# Shaping a minibinder for a glutamine amidotransferase domain

The target is a glutamine amidotransferase domain-containing protein from Eubacteriales. Its binding site consists mostly of strands and loops, mixing hydrophobic and charged side chains.

Target sequence: MVLYLGGKELYAFIAQTGAVLSCDVGEENIEKIIIAEASENAISAVKFAMDNQIPLLGVLDGYQGVICAFGGECAPVECAEGKQEWAVIDADMPVFKGLESVVKVCRGSPVALVEETKPQELDCIARAETGEVLAVRNVLSSGGYGDIYAVNFYIHSSLTPNGIDIINNFLNL

Starting minibinder, 65 residues: MREELLEELRRLFAEYSRRFGMTREQVIKYFEVLRRADDPDVDEEEARRILREAIEDLRRALRRG

Co-folded model of the target and the binder:
Amino acid sequence: MVLYLGGKELYAFIAQTGAVLSCDVGEENIEKIIIAEASENAISAVKFAMDNQIPLLGVLDGYQGVICAFGGECAPVECAEGKQEWAVIDADMPVFKGLESVVKVCRGSPVALVEETKPQELDCIARAETGEVLAVRNVLSSGGYGDIYAVNFYIHSSLTPNGIDIINNFLNL
Amino acid sequence: MREELLEELRRLFAEYSRRFGMTREQVIKYFEVLRRADDPDVDEEEARRILREAIEDLRRALRRG
Repeated sequence: MVLYLGGKELYAFIAQTGAVLSCDVGEENIEKIIIAEASENAISAVKFAMDNQIPLLGVLDGYQGVICAFGGECAPVECAEGKQEWAVIDADMPVFKGLESVVKVCRGSPVALVEETKPQELDCIARAETGEVLAVRNVLSSGGYGDIYAVNFYIHSSLTPNGIDIINNFLNL
Repeated sequence: MREELLEELRRLFAEYSRRFGMTREQVIKYFEVLRRADDPDVDEEEARRILREAIEDLRRALRRG
């Protein structure tokens, strides 16, 4: 069961994989969480995922939700939302398995992590060609990685050709 | 060959990022090198020189780490 907090377009994109989605935060068989909003429910979902060791992916506004949940800040950046641009990704990350390290993405919300506020619990795993942090992953106090991820690009756009691969990689964690 | 230089640059950049993190400065430099080498006013020999310089810079940075 995948808990989903977000809009209908991304819901439909995820559902095409065959994933069983629920929008009910009270669901008991939550194996994965995807958030595409920066609501208080989304921030609570990040804490719940951490406490229960459930993988979580924040997308678009969910990227802000994840960053805020860890105490970081986002601010406006000069980017053309919806424009296809190059990005660098850390291809060693499980969600990016099988991808090249330089990929095309459909740019998401015109905000980015203010790097001076980056929590030590978050690592940058992708950057736009202009340098903005496009993706993060949490770091555990033990020194290894957790399974909280966030991306600030339209993962479900045809202008993000590897978007379906990223979703499938996440769902197969 | 230009393709060989591009692949070597990509490989070294990926290795640098794994060891030292994906820094804003290095990502911007990487794409600046690609733009300079792809400039229509730059001939093939100059493009290769730009790529070889970037490769050597990354090799040097990796040796210091």

All structures and binding effects described here come from computation, not experiment. Each mutant is compared with the template, the best design so far, which stays in place unless a replacement is stated. Every substitution is in the binder.

## Helix 2 and the neighbouring loop

What does R35->K do in helix 2?

Result: Predicted binding is essentially unchanged. Lysine keeps the positive charge and, like arginine, forms a salt bridge with target E129.

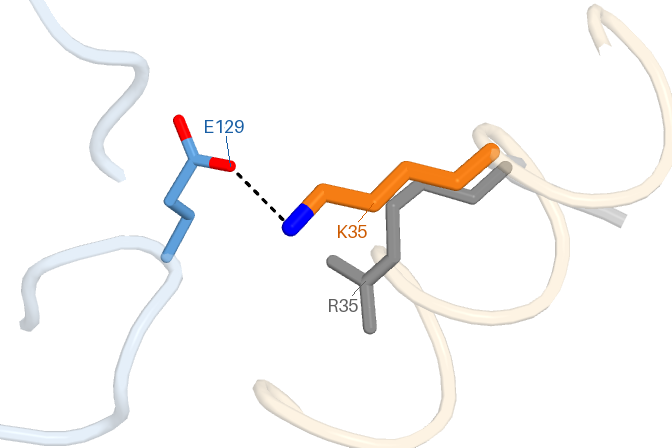
R35->K beside target E129, with the old side chain gray, the new one orange and target residues blue. Only one of the repeated predictions is pictured each time, with dashes for its possible hydrogen bonds; the description keeps to bonds found in a majority of the models.

How does the charge reversal R24->D fare in helix 2?

Result: Predicted binding is weaker. Arginine forms a salt bridge with target E115, lies near the like-charged R127 and packs on G131. Aspartate packs against R127 and G131 but brings negative charge near E115, a likely source of repulsion.

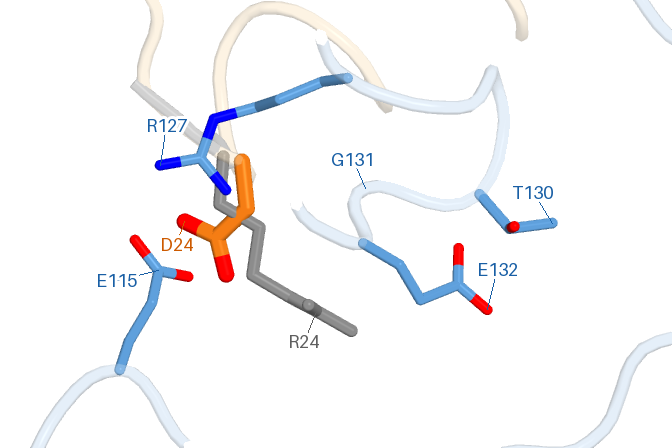
R24->D with target E115, R127 and G131.

What follows from M22->W in the loop?

Result: It is predicted to destabilize the complex. Methionine nestles among target V88, I89, D90, C124, I125, A126 and R127, with a backbone hydrogen bond to R127. Tryptophan keeps all of this except the C124 contact, suggesting that a rigid ring fits less well than a flexible chain.

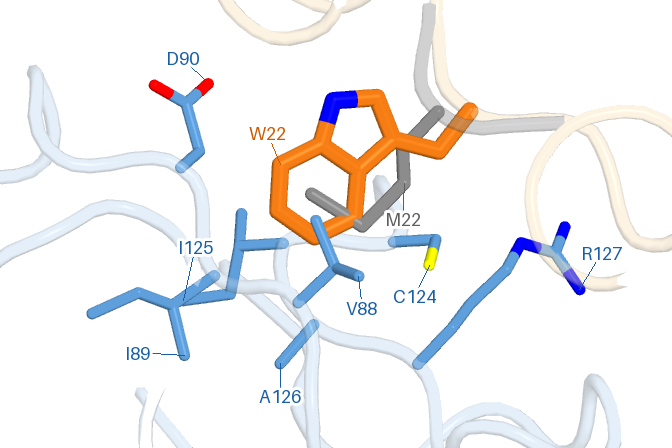
M22->W among target V88–D90 and C124–R127.

What is the effect of V27->E in helix 2?

Result: The predicted loss is large. Valine rests against target V88 and R127, whereas the mutant has no reliable modelled placement. A longer, charged side chain may be hard to accommodate there.

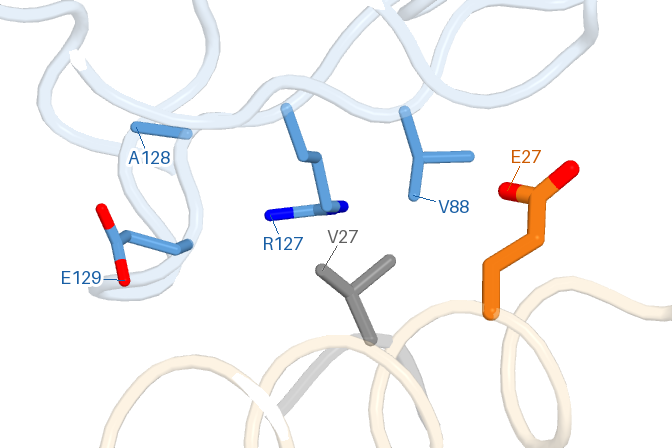
V27->E near target V88 and R127.

How does R24->S compare with the template?

Result: Predicted binding is about level. Serine retains only the contact with target G131. Losing the E115 salt bridge may be offset by removing positive charge near R127.

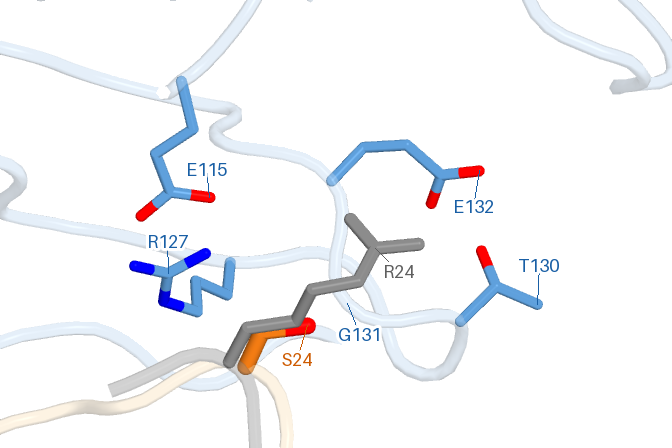
R24->S near target E115, R127 and G131.

And R24->L?

Result: This is a much poorer predicted binder, with no dependable pose. Since serine is tolerated, the missing salt bridge alone cannot explain it. A branched hydrophobic group may suit these charged surroundings badly.

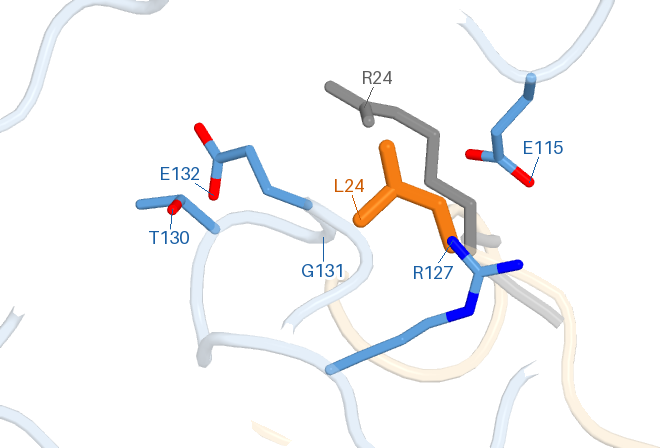
R24->L, overlaid on the template's pose, near target E115, R127 and G131.

## The charged rim

What happens with R18->I in helix 1?

Result: Predicted binding hardly moves. Isoleucine still packs against target D92 but cannot form arginine's salt bridge to it, so that charge pair seems dispensable.

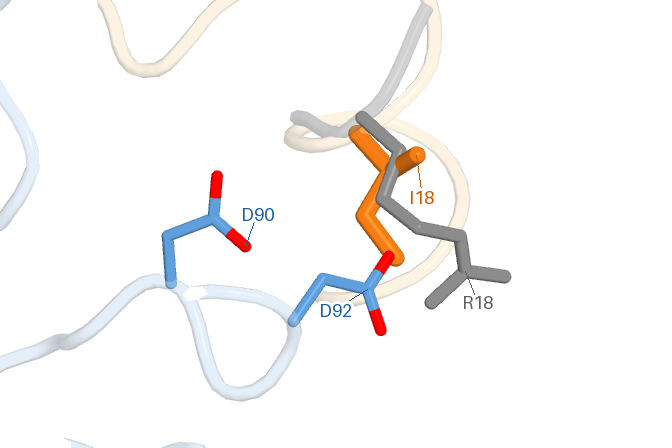
R18->I near target D90 and D92.

What does trimming a side chain with R35->A do?

Result: The mutant is a comparable predicted binder. Alanine gives up the salt bridge to target E129 and makes no lasting contact. Together with the lysine mutant, this suggests that the position contributes little.

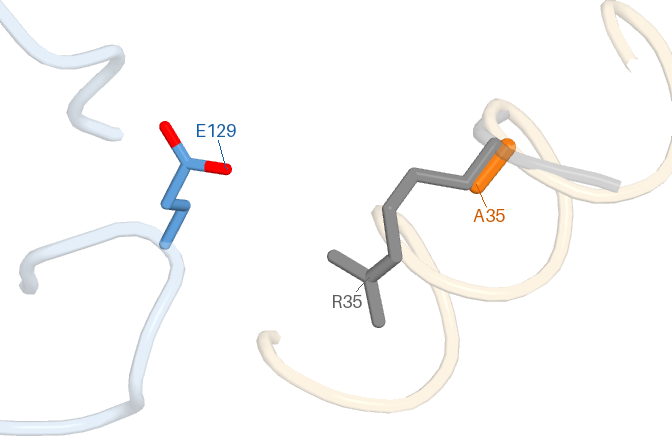
R35->A beside target E129.

## The middle of helix 2

How does F31->N change matters?

Result: It is expected to hurt greatly. Phenylalanine lies against target W86, V88, V102 and E129, while the mutant cannot be placed with confidence. Small, polar asparagine probably covers this largely hydrophobic patch poorly.

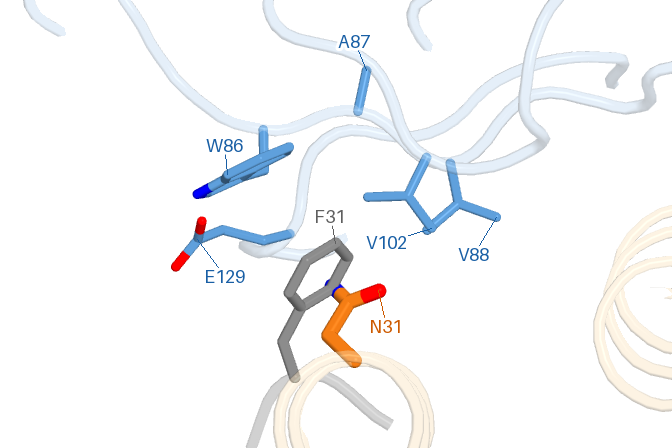
F31->N with target W86, V88, V102 and E129.

What comes of V27->T?

Result: The predicted gain is large, and this mutant becomes the template. Threonine keeps valine's contact with target R127 but leaves V88, and binder R10 now packs on target S101. Threonine is about valine's size, unlike glutamate, and its hydroxyl may suit the polar neighbourhood, though no new hydrogen bond appears to explain the gain.

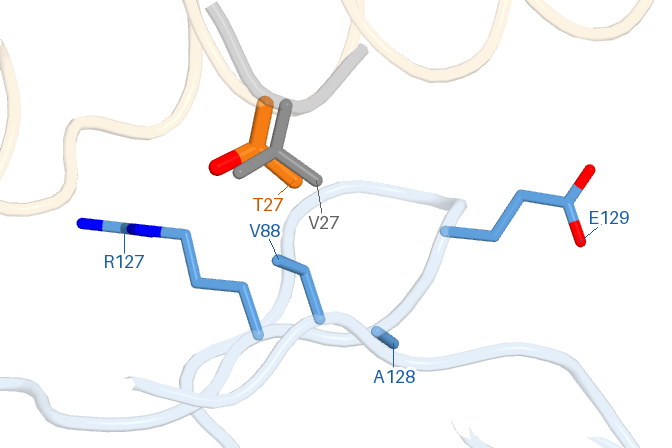
V27->T near target V88 and R127.

With T27 in place, what does F31->L do?

Result: Predicted binding stays about the same. Leucine holds target V88, V102 and E129 but loses W86 and A87, which the ring touches in this template. Elsewhere, binder R10 trades S101 for a salt bridge with D92, T27 reaches V88 and Y30 hydrogen-bonds to S101, while M22 loses its packing on R127 and I28 on T130. Set beside asparagine, leucine suggests that hydrophobicity matters more here than aromaticity.

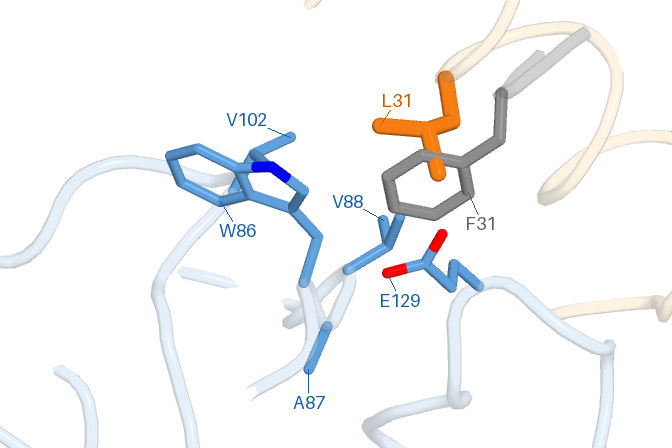
F31->L with target W86, A87, V88, V102 and E129.

## The face of helix 1

What is the outcome of R10->I?

Result: The mutant is a poorer predicted binder. Arginine packs against target S101, which isoleucine only grazes. A long, positively charged side chain may be better suited to this polar loop.

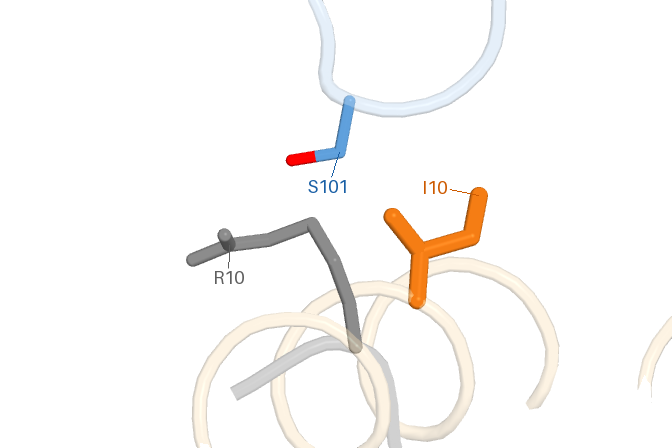
R10->I beside target S101.

What does enlarging the ring with F13->W do?

Result: Predicted binding is much weaker. Both rings pack on target V88, so the contacts do not explain the drop. Tryptophan may be too bulky for the space.

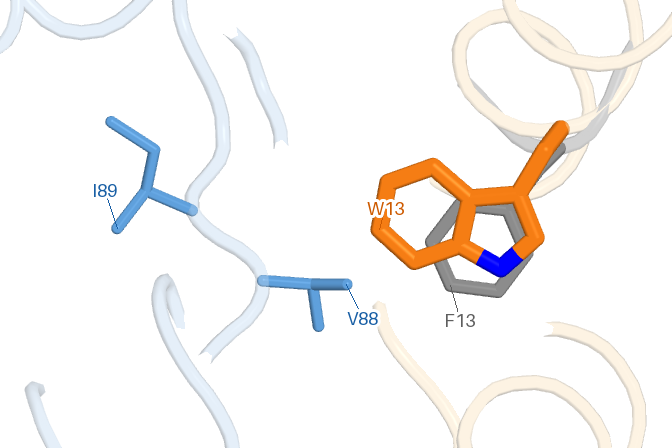
F13->W near target V88 and I89.

What about F13->H?

Result: This is a predicted loss. The smaller, more polar ring only brushes target V88 and probably covers it less well, although binder T27 gains a contact with that residue.

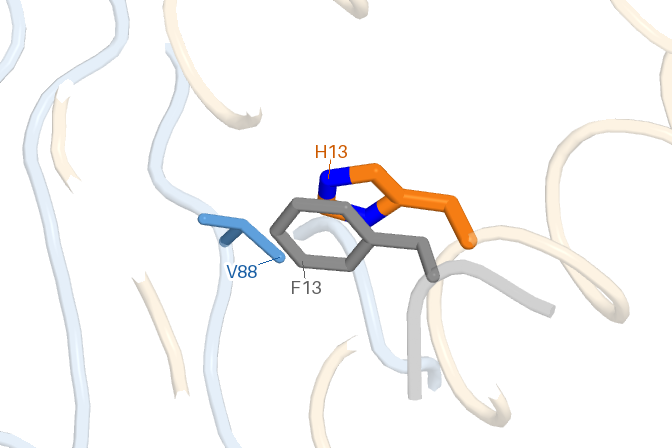
F13->H beside target V88.

And F13->A?

Result: It is predicted to destabilize the complex severely. Alanine has no stable contact with the target. Binder R10 also leaves S101, and M22 leaves D90 and C124, suggesting that phenylalanine's size and shape help seat neighbouring parts of the binder.

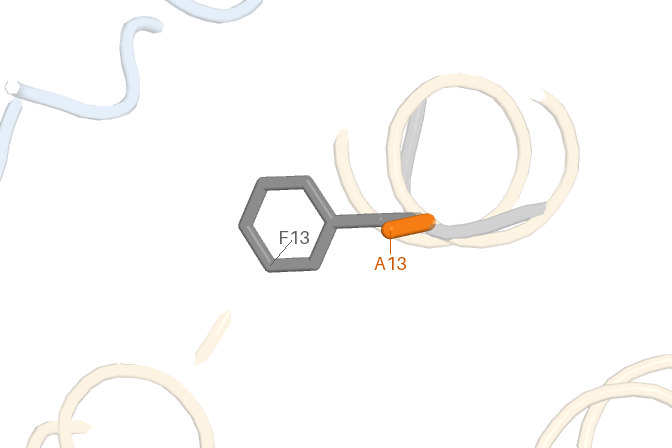
F13->A, with the old binder overlaid on the new pose and no target residue near enough to draw.

## The loop between helices 1 and 2

How does M22->H fare?

Result: It is expected to hurt badly. Histidine keeps target V88, I89, D90 and R127 and adds hydrogen bonds to the backbone of I89 and D90. It loses C124, I125 and A126, and the new bonds apparently do not make up for that packing.

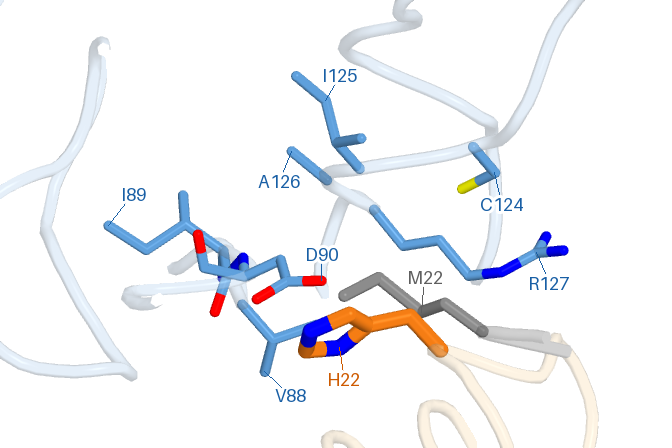
M22->H among target V88–D90 and C124–R127.

What does M22->Q do?

Result: Predicted binding is far weaker. Glutamine packs on target I125, A126 and R127 and hydrogen-bonds to their backbone, but lets go of V88, I89, D90 and C124. Binder R10 also loses S101. Every replacement tried keeps the backbone bond to R127, so methionine's advantage probably lies in a flexible, nonpolar chain that spans both sides of the pocket.

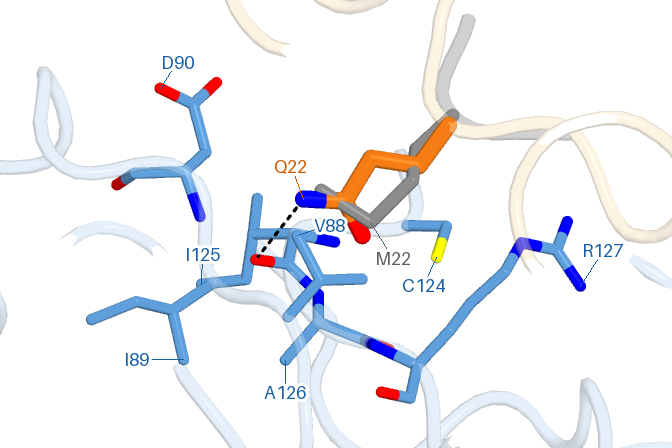
M22->Q among target V88–D90 and C124–R127.

## The first half of helix 1

What is the effect of R10->K?

Result: Predicted binding is stronger, and this mutant becomes the template. Where arginine packs on target S101, lysine makes only glancing contact, as isoleucine does, so the contacts do not account for the gain. Retaining positive charge may be what separates lysine from isoleucine.

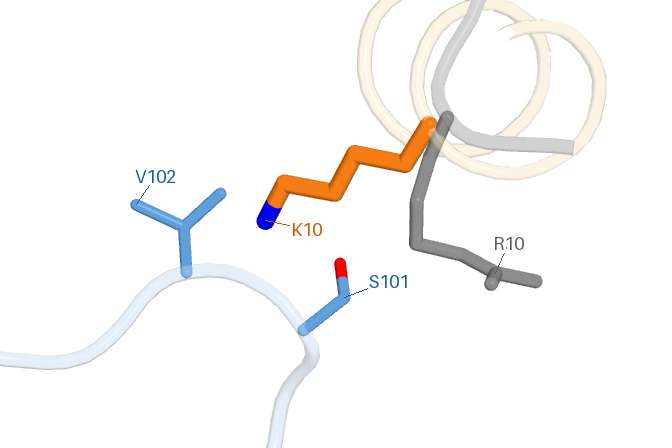
R10->K near target S101 and V102.

What does R2->A do?

Result: Predicted binding shows no real change. Neither side chain makes sustained contact with the target, so there is little at the interface to alter.

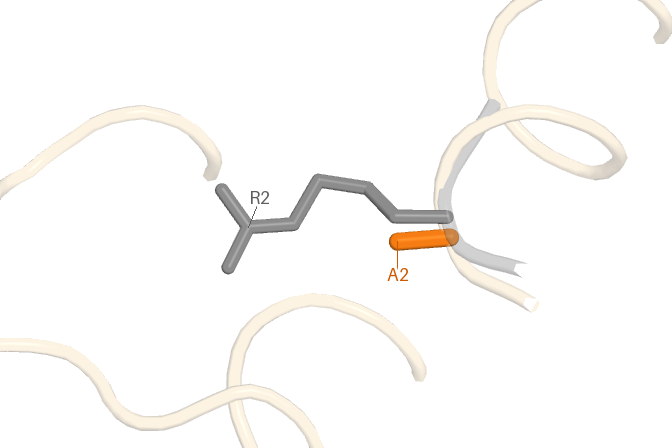
R2->A, with no target residue near enough to draw.

## What the target wants

The best design carries V27->T and R10->K. It is a far better predicted binder than the starting design, and its interface is modelled with confidence.

Final sequence: MREELLEELKRLFAEYSRRFGMTREQTIKYFEVLRRADDPDVDEEEARRILREAIEDLRRALRRG

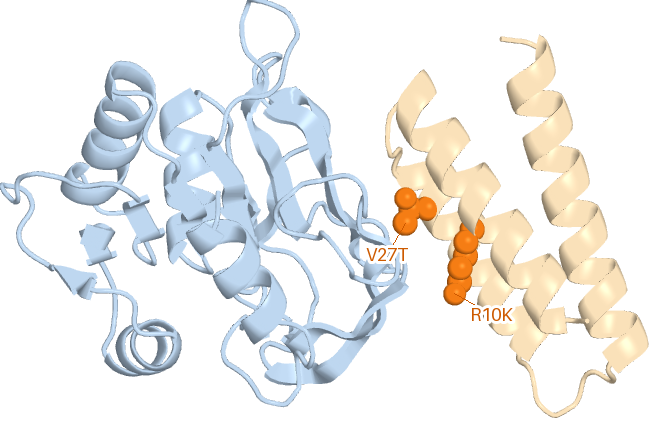
The final complex, with the target pale blue, the binder pale orange and the side chains that differ from the start as orange spheres.

The predictions favor a hydrophobic core around target V88. Binder position 22 does best with methionine, bridging V88–D90 and C124–R127. Position 13 prefers phenylalanine to larger, smaller or more polar replacements. Position 31 needs a sizeable hydrophobic side chain, with phenylalanine or leucine both serving. Binder Y30, on target V88 and V102, and I28, on T130 and G131, extend the interface but remain untested.

Around this core, the predictions favor a small, uncharged threonine at position 27, against target R127, and lysine at position 10. Position 24 accepts arginine or serine, and the salt bridges from positions 18 and 35 appear optional.

They argue against glutamate at 27, aspartate or leucine at 24, isoleucine at 10 and asparagine at 31, and against trading the nonpolar packing at 22 for extra hydrogen bonds.